The target was peptide methionine sulfoxide reductase MsrA.

Target sequence: MQQALLGGGCFWCIEAVFLQLKGVHKVVSGYAGGHTVNPTYEEVCTGETNHAEVIQIDYDESQISYTQLLNVFFALHDPTTLNRQGNDVGTQYRSVVFYYNEDQQRQTHEVIESLKAMDLDIVTEVSPAPTFYAAEEHHQNFFEKNPGQGYCNFSIPPKLMKLRSKFQDLMKSE

Starting minibinder sequence: RTFRSRYIRLLVEAARVMLREIEAGRLSPHERAQYEDILREITAHVLKDYPGLTVDEFFRYLRQ

All structures and binding outcomes described here were computed, and experiments would be needed to confirm them.

The first design made two changes to the binder, p.Leu11Ala and p.Gln34Ile, and its predicted binding to the target dropped steeply. Leu11, on the binder's first helix, had rested against target Pro157, Leu160 and Met161, while Gln34, on the second helix, had lain against target Phe154. The variant could not be placed on the target with confidence, so there were no new contacts to read. Cutting leucine back to a methyl group plausibly left a hydrophobic patch uncovered, although the change at position 34 may have shared the blame. The starting sequence remained the running best.

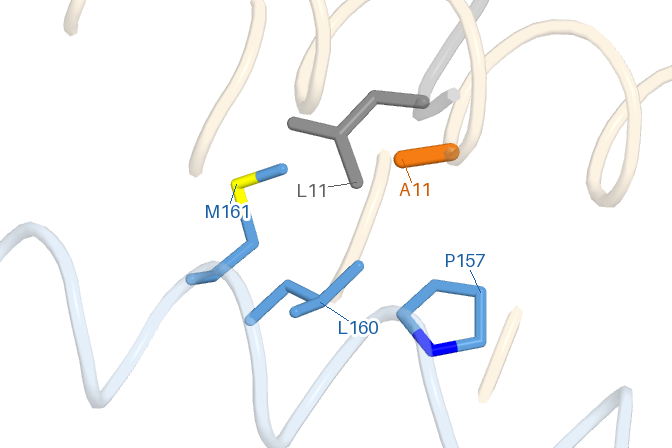
The p.Leu11Ala change beside target Pro157, Leu160 and Met161, with the old side chain in gray, the new one in orange and target residues in blue. Dashes in these pictures mark polar contacts in a single prediction; the discussion ignores those that don't recur across predictions.

The p.Val17Tyr variant's predicted affinity rose above that of the running best. On the first helix, Val17 had touched the target loop residues Pro147 and Gly148. Tyrosine kept Gly148 and reached Gly150 and Asn153 in the adjoining target helix. Glycines leave the backbone exposed, and a flat ring probably covered that surface better than a short, branched side chain could. Binder Glu31 lost its contact with target Phe154, as did binder Tyr35 with target Asn153, but the trade was favorable and Tyr17 was carried forward.

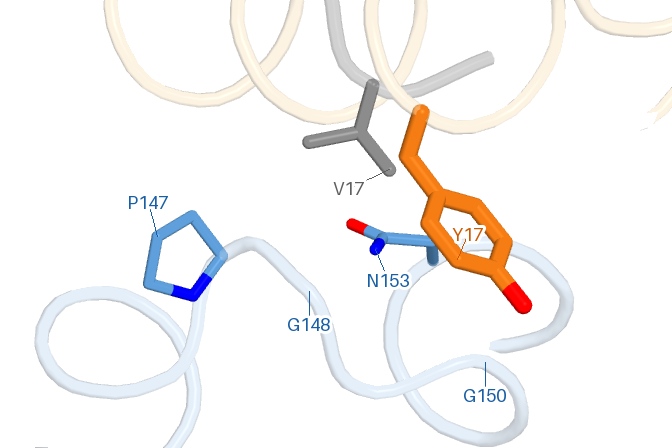
The p.Val17Tyr change with target Pro147, Gly148, Gly150 and Asn153.

When it came to p.Tyr7Glu with p.Tyr17Arg, modelled binding got much worse. Tyr7, on the first helix, had lain across target Leu160, Arg164 and Met171. Glutamate formed a salt bridge with Arg164 and still met Met171, but let go of Leu160. Binder Arg17 sat on target Pro147 and Gly148, away from Gly150 and Asn153. Elsewhere, binder Ser5 gained a hydrogen bond to target Arg164, while binder Leu10 and Ile38 parted from target Leu160 and Pro158, respectively. The new polar interactions apparently did not repay the loss of both rings.

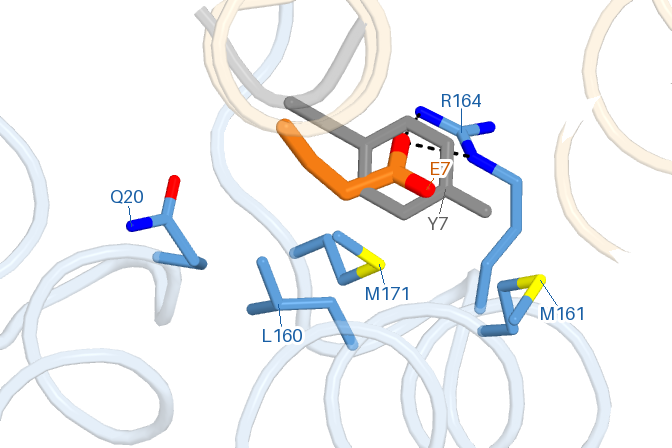
The p.Tyr7Glu change among target Gln20, Leu160, Met161, Arg164 and Met171.

Computed binding after p.Arg6Glu and p.Ala14Asp, both on the first helix, was far weaker. Arg6 had made a hydrogen bond to target Asn141 and a salt bridge with target Glu144, and Ala14 had just grazed target Phe143, Asn153 and Pro157. No reliable arrangement of the complex emerged. Glutamate would be expected to repel Glu144, and aspartate would bring a charge into a close, partly hydrophobic space, so either change could have been responsible.

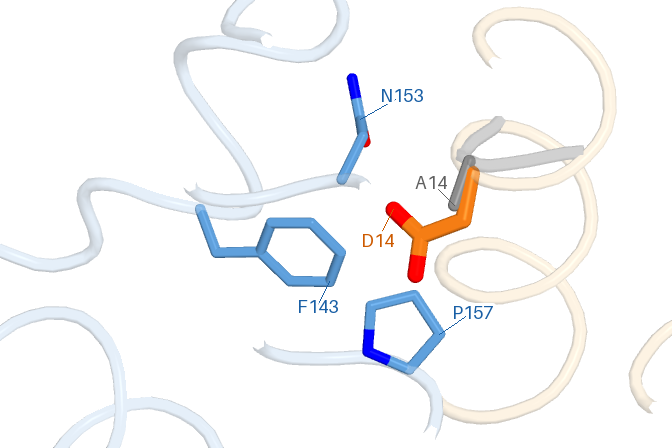
The p.Ala14Asp change, laid onto the earlier design's pose, near target Phe143, Asn153 and Pro157.

For the design with p.Leu10Ile and p.Tyr17Phe, the predicted strength of binding shrank sharply. On the first helix, Ile10 touched target Phe143, Glu144 and Leu160, just as leucine had. Phe17 held on to target Gly148 and Asn153 but not Gly150, and binder Arg6 lost its hydrogen bond to target Asn141. These modest differences hardly explained so large a fall. The missing hydroxyl may have mattered, as may isoleucine's branching next to the backbone, which changes how it fits on a helix.

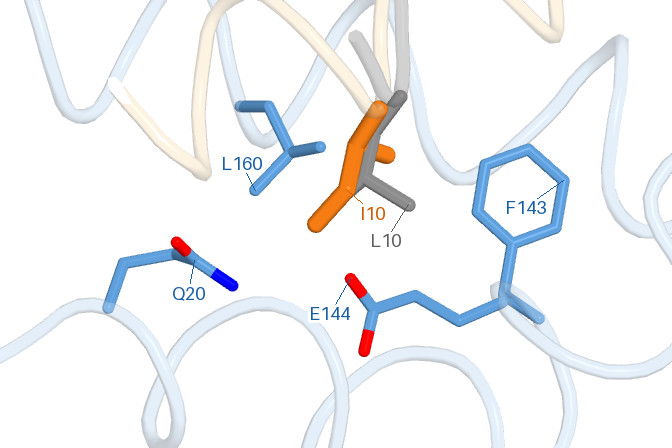
The p.Leu10Ile change with target Gln20, Phe143, Glu144 and Leu160.

With p.Met18Ile and p.His45Val, modelled binding came out stronger than for the running best. Met18, on the first helix, had leaned on target Asn153, which isoleucine only brushed. On the second helix, Val45 met target Met161 as histidine had, and a nonpolar side chain may have been a better neighbor for methionine. Binder Tyr7 also gained a hydrogen bond to the backbone of target Leu160, while binder Leu10 lost touch with that residue. Neither change could be credited alone, and both joined Tyr17 in the running best.

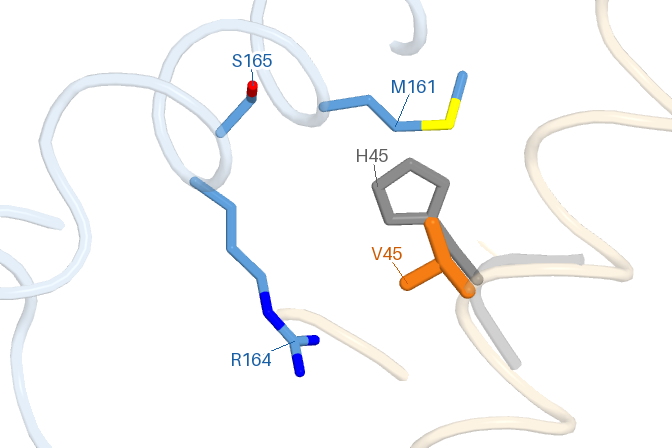
The p.His45Val change beside target Met161, Arg164 and Ser165.

Given p.Leu10Ile and p.Tyr17Arg, the next design's predicted binding dropped a long way. Leu10 had covered target Phe143 and Glu144, whereas isoleucine touched Leu160 instead. Arg17 made a hydrogen bond to the backbone of target Phe143 and met Pro147 and Asn153, leaving the glycines that tyrosine had covered. Binder Ile42 picked up target Pro157, but the bond from binder Arg6 to target Asn141 disappeared. That bond was lost in both Ile10 designs, suggesting that isoleucine disturbed the seating of this end of the helix.

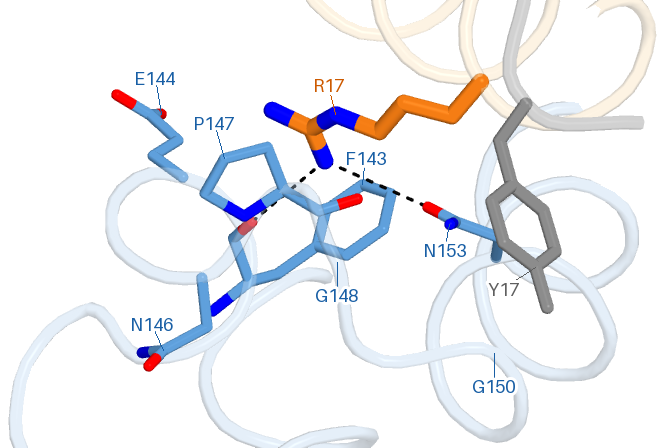
The p.Tyr17Arg change near target Phe143, Pro147, Gly148, Gly150 and Asn153.

The p.Ala33Arg variant's computed affinity stayed about level with the running best. Neither alanine nor arginine at this second-helix position made a lasting contact with the target, which probably explained the tolerance. Binder Ile18 settled against target Asn153 and binder Tyr17 slipped off target Gly150, with no clear net effect. The change was not kept.

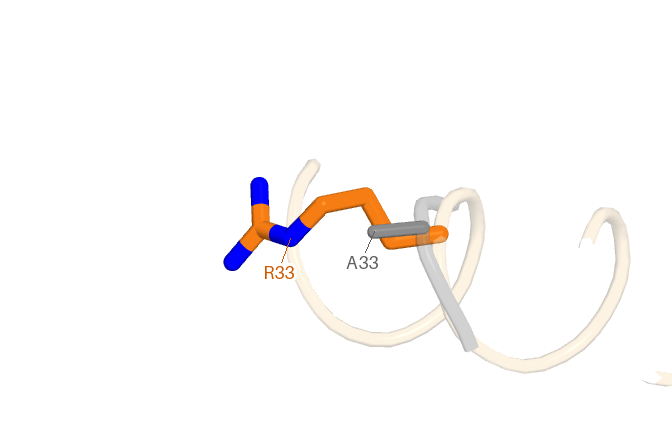
The p.Ala33Arg change, with no target residue near enough to be drawn.

As for p.Ala14Gly with p.Gln34Asn, predicted binding got far worse. Gly14 still grazed target Asn153 and Pro157, though no longer Phe143, and Asn34 stayed on target Phe154. Binder Tyr17 lost target Gly148, while binder Leu10, Glu13 and Ile42 gained target Leu160, Pro147 and Pro157, respectively. The contacts alone did not account for the result. Glycine's flexibility may have destabilized the first helix, and asparagine is also a poorer helix former than glutamine.

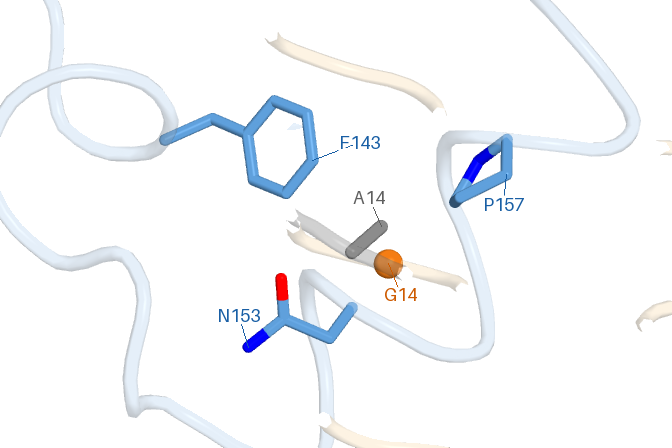
The p.Ala14Gly change facing target Phe143, Asn153 and Pro157.

After p.Glu41Phe and p.Ile42Phe, binding was predicted to be much weaker. Both original residues had pressed against target Met161 from the second helix, and the variant found no dependable position on the target. Aromatic rings often pair well with methionine, but adjacent phenylalanines were perhaps too bulky for a site already surrounded by binder Leu11 and Val45.

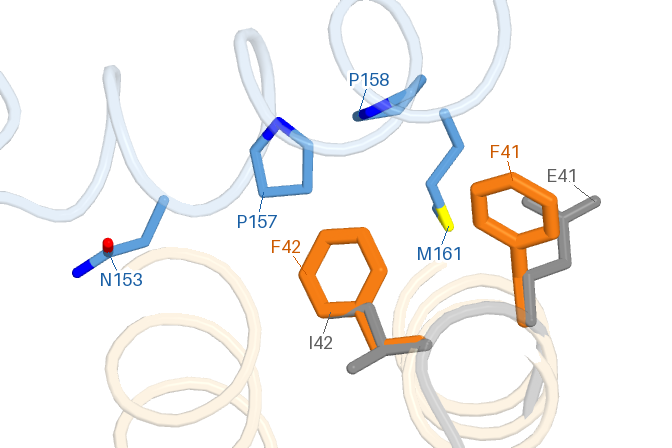
The p.Glu41Phe and p.Ile42Phe changes, laid onto the earlier design's pose, with target Asn153, Pro157, Pro158 and Met161.

For the design carrying p.Tyr7Asp and p.Leu10Tyr, modelled binding strength shrank greatly. Tyr7 had supplied both a hydrogen bond to the backbone of target Leu160 and packing against Leu160, Arg164 and Met171, while Leu10 had fitted against target Phe143 and Glu144. The new complex was too uncertain to interpret. Aspartate was probably too short and polar to replace the ring, and tyrosine may have overfilled the leucine's place.

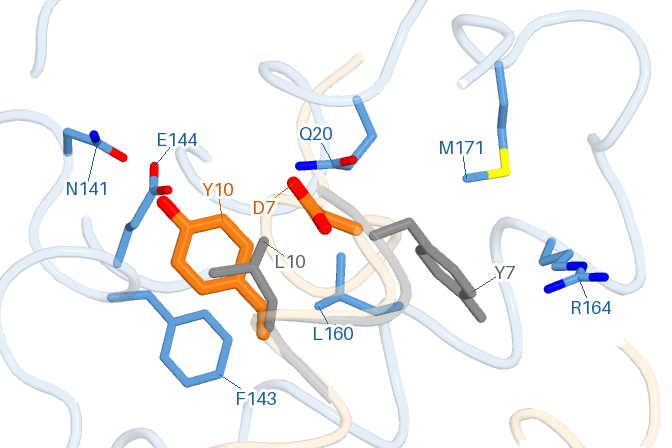
The p.Tyr7Asp and p.Leu10Tyr changes, laid onto the earlier design's pose, near target Phe143, Glu144, Leu160, Arg164 and Met171.

With p.Glu13Asn and p.Ala14Ser, computed binding came out stronger than for the running best. On the first helix, Asn13 only skimmed target Pro147, as glutamate had. Ser14, however, turned alanine's glancing approach into close contact and a hydrogen bond with target Asn153. A small hydroxyl suits a tight space beside an amide, so serine was the likelier contributor, although it was not tested alone. Both changes were carried forward.

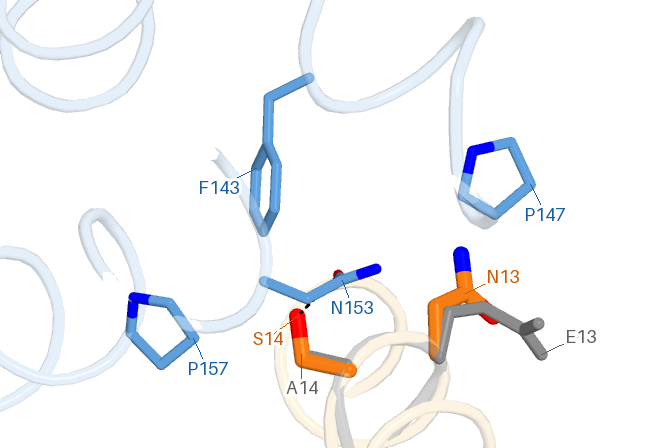
The p.Glu13Asn and p.Ala14Ser changes with target Phe143, Pro147, Asn153 and Pro157.

Predicted binding, given p.Arg6Lys and p.Ser14Thr, dropped heavily. Lys6 preserved the salt bridge with target Glu144 but not the hydrogen bond to Asn141, and Thr14 touched target Asn153 without bonding to it. Binder Tyr7 lost its backbone bond to target Leu160, and binder Leu11 drew away from the same residue. Binder Tyr17 traded target Gly150 for Pro147 and a hydrogen bond to the Gly148 backbone, and binder Ile38 gained target Pro157. Preserving a charge and a hydroxyl was not enough, probably because arginine's broad bonding head, serine's compactness, or both were needed.

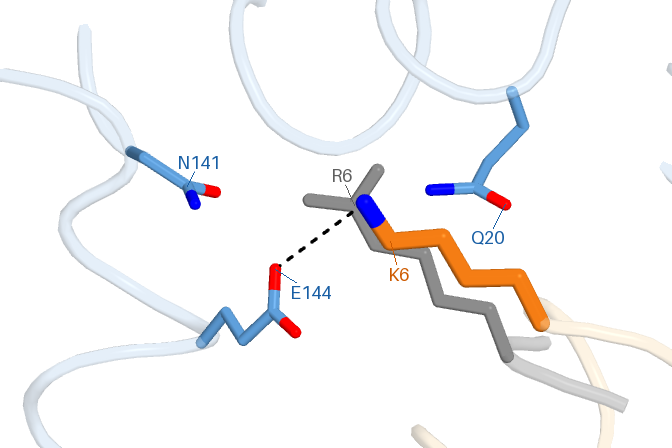
The p.Arg6Lys change beside target Gln20, Asn141 and Glu144.

The modelled affinity of the design with p.Tyr7Trp and p.Gln34Met sank below the running best. Trp7 retained tyrosine's partners, including the backbone hydrogen bond to target Leu160, and also reached target Gln20. Met34 stayed on target Phe154, and binder Leu10 regained target Leu160. The visible cost was looser packing of binder Ser14 against target Asn153, which at most partly explained why the added contact brought no benefit.

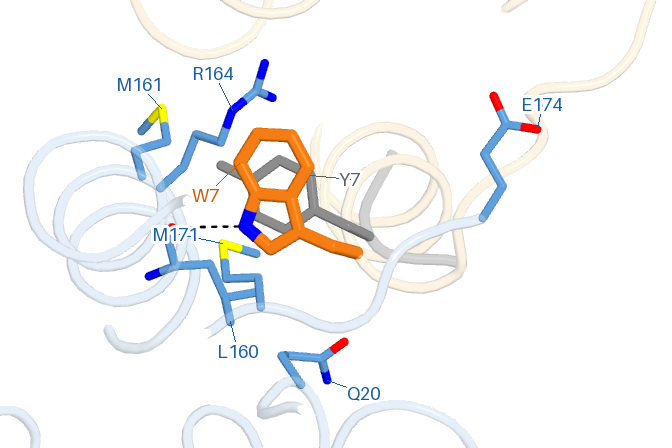
The p.Tyr7Trp change among target Gln20, Leu160, Arg164 and Met171.

When it came to p.Tyr17Arg alone, predicted binding got worse. Arginine kept target Gly148 and Asn153 but lost Gly150, and binder Ser14 again sat less closely against target Asn153. This design isolated the preference for tyrosine over arginine. A flexible, charged chain presumably covered the glycine-rich surface less well than a rigid ring, and may have given the nearby serine less support.

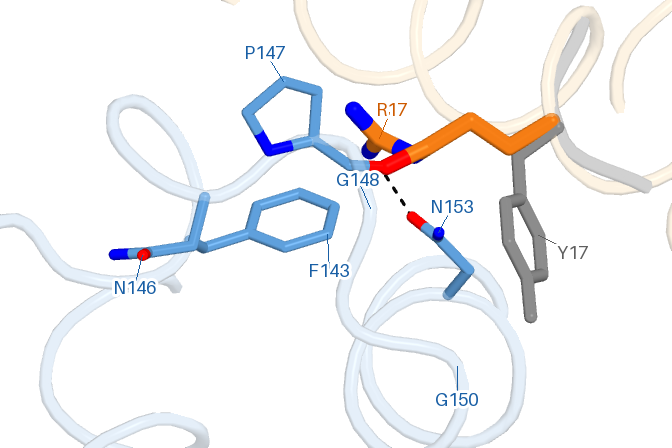
The p.Tyr17Arg change with target Pro147, Gly148, Gly150 and Asn153.

Computed binding after p.Ser14His and p.Tyr17His was weaker. His14 gave up serine's bond to target Asn153 for one to the Phe143 backbone, and lay against Phe143 and Pro147. His17 touched target Pro147 and Gly148, leaving Gly150 and Asn153. Binder Ile18 and Tyr35 picked up target Asn153, and binder Ile38 reached target Pro157. These gains apparently did not make up for what the serine and tyrosine had provided, and neither change was kept.

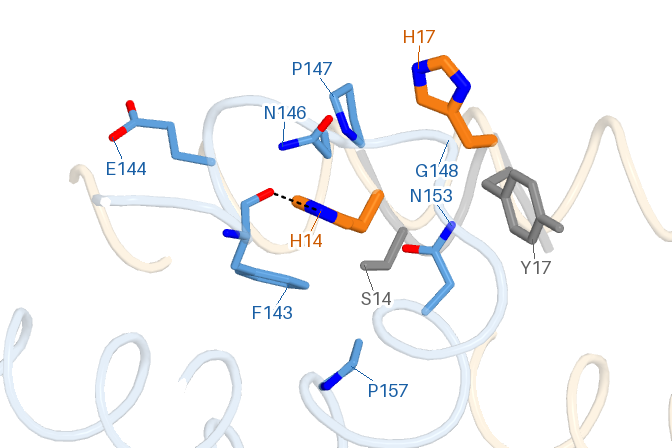
The p.Ser14His and p.Tyr17His changes near target Phe143, Pro147, Gly148 and Asn153.

The best design overall therefore carried p.Glu13Asn, p.Ala14Ser, p.Val17Tyr, p.Met18Ile and p.His45Val. It was predicted to bind far better than the starting sequence, with a confidently modelled interface.

Final minibinder sequence: RTFRSRYIRLLVNSARYILREIEAGRLSPHERAQYEDILREITAVVLKDYPGLTVDEFFRYLRQ

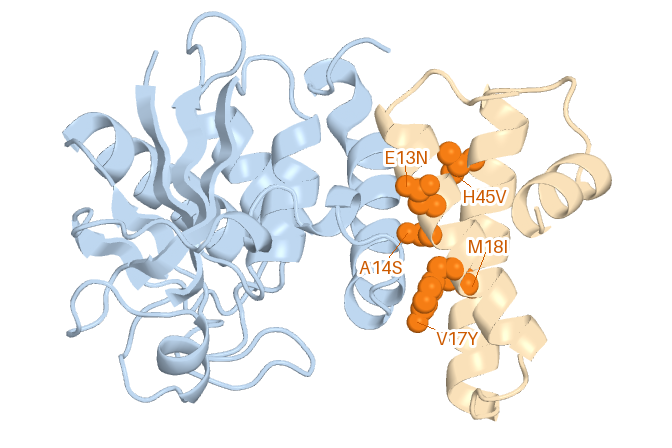
The whole final complex, with the target in pale blue, the binder in pale orange and the side chains that differ from the start as orange spheres.

Taken together, the predictions favored a binder with a hydrophobic center and well-placed polar groups around it. Binder Leu11 covered target Pro157, Leu160 and Met161, and binder Glu41, Ile42 and Val45 closed around Met161. Binder Gln34, Tyr35 and Ile38 met target Phe154, and binder Leu10 lay on target Phe143 and Glu144. Around this center, the favored residues were arginine at binder position 6 for target Asn141 and Glu144, tyrosine at 7 for target Leu160, Arg164 and Met171, and a small hydrogen-bonding serine at 14 for target Asn153. Binder Asp49 paired with target Arg164 but was never varied. Tyrosine at 17, spread over target Gly148, Gly150 and Asn153, had the firmest support, because single changes showed it ahead of both valine and arginine.

The predictions disfavored trimming Leu11, putting acidic residues at binder positions 6, 7 or 14, placing glycine at 14, and crowding rings into 10, 14, 41 or 42. Even designs with conservative replacements, such as Lys6, Ile10, Thr14 or Phe17, fared badly. Each of these warnings came from paired changes, so the individual culprits remained uncertain. Position 33, away from the target, tolerated a very different side chain, whereas within the interface the predictions seemed to favor exact shape and hydrogen-bond geometry over extra bulk or charge.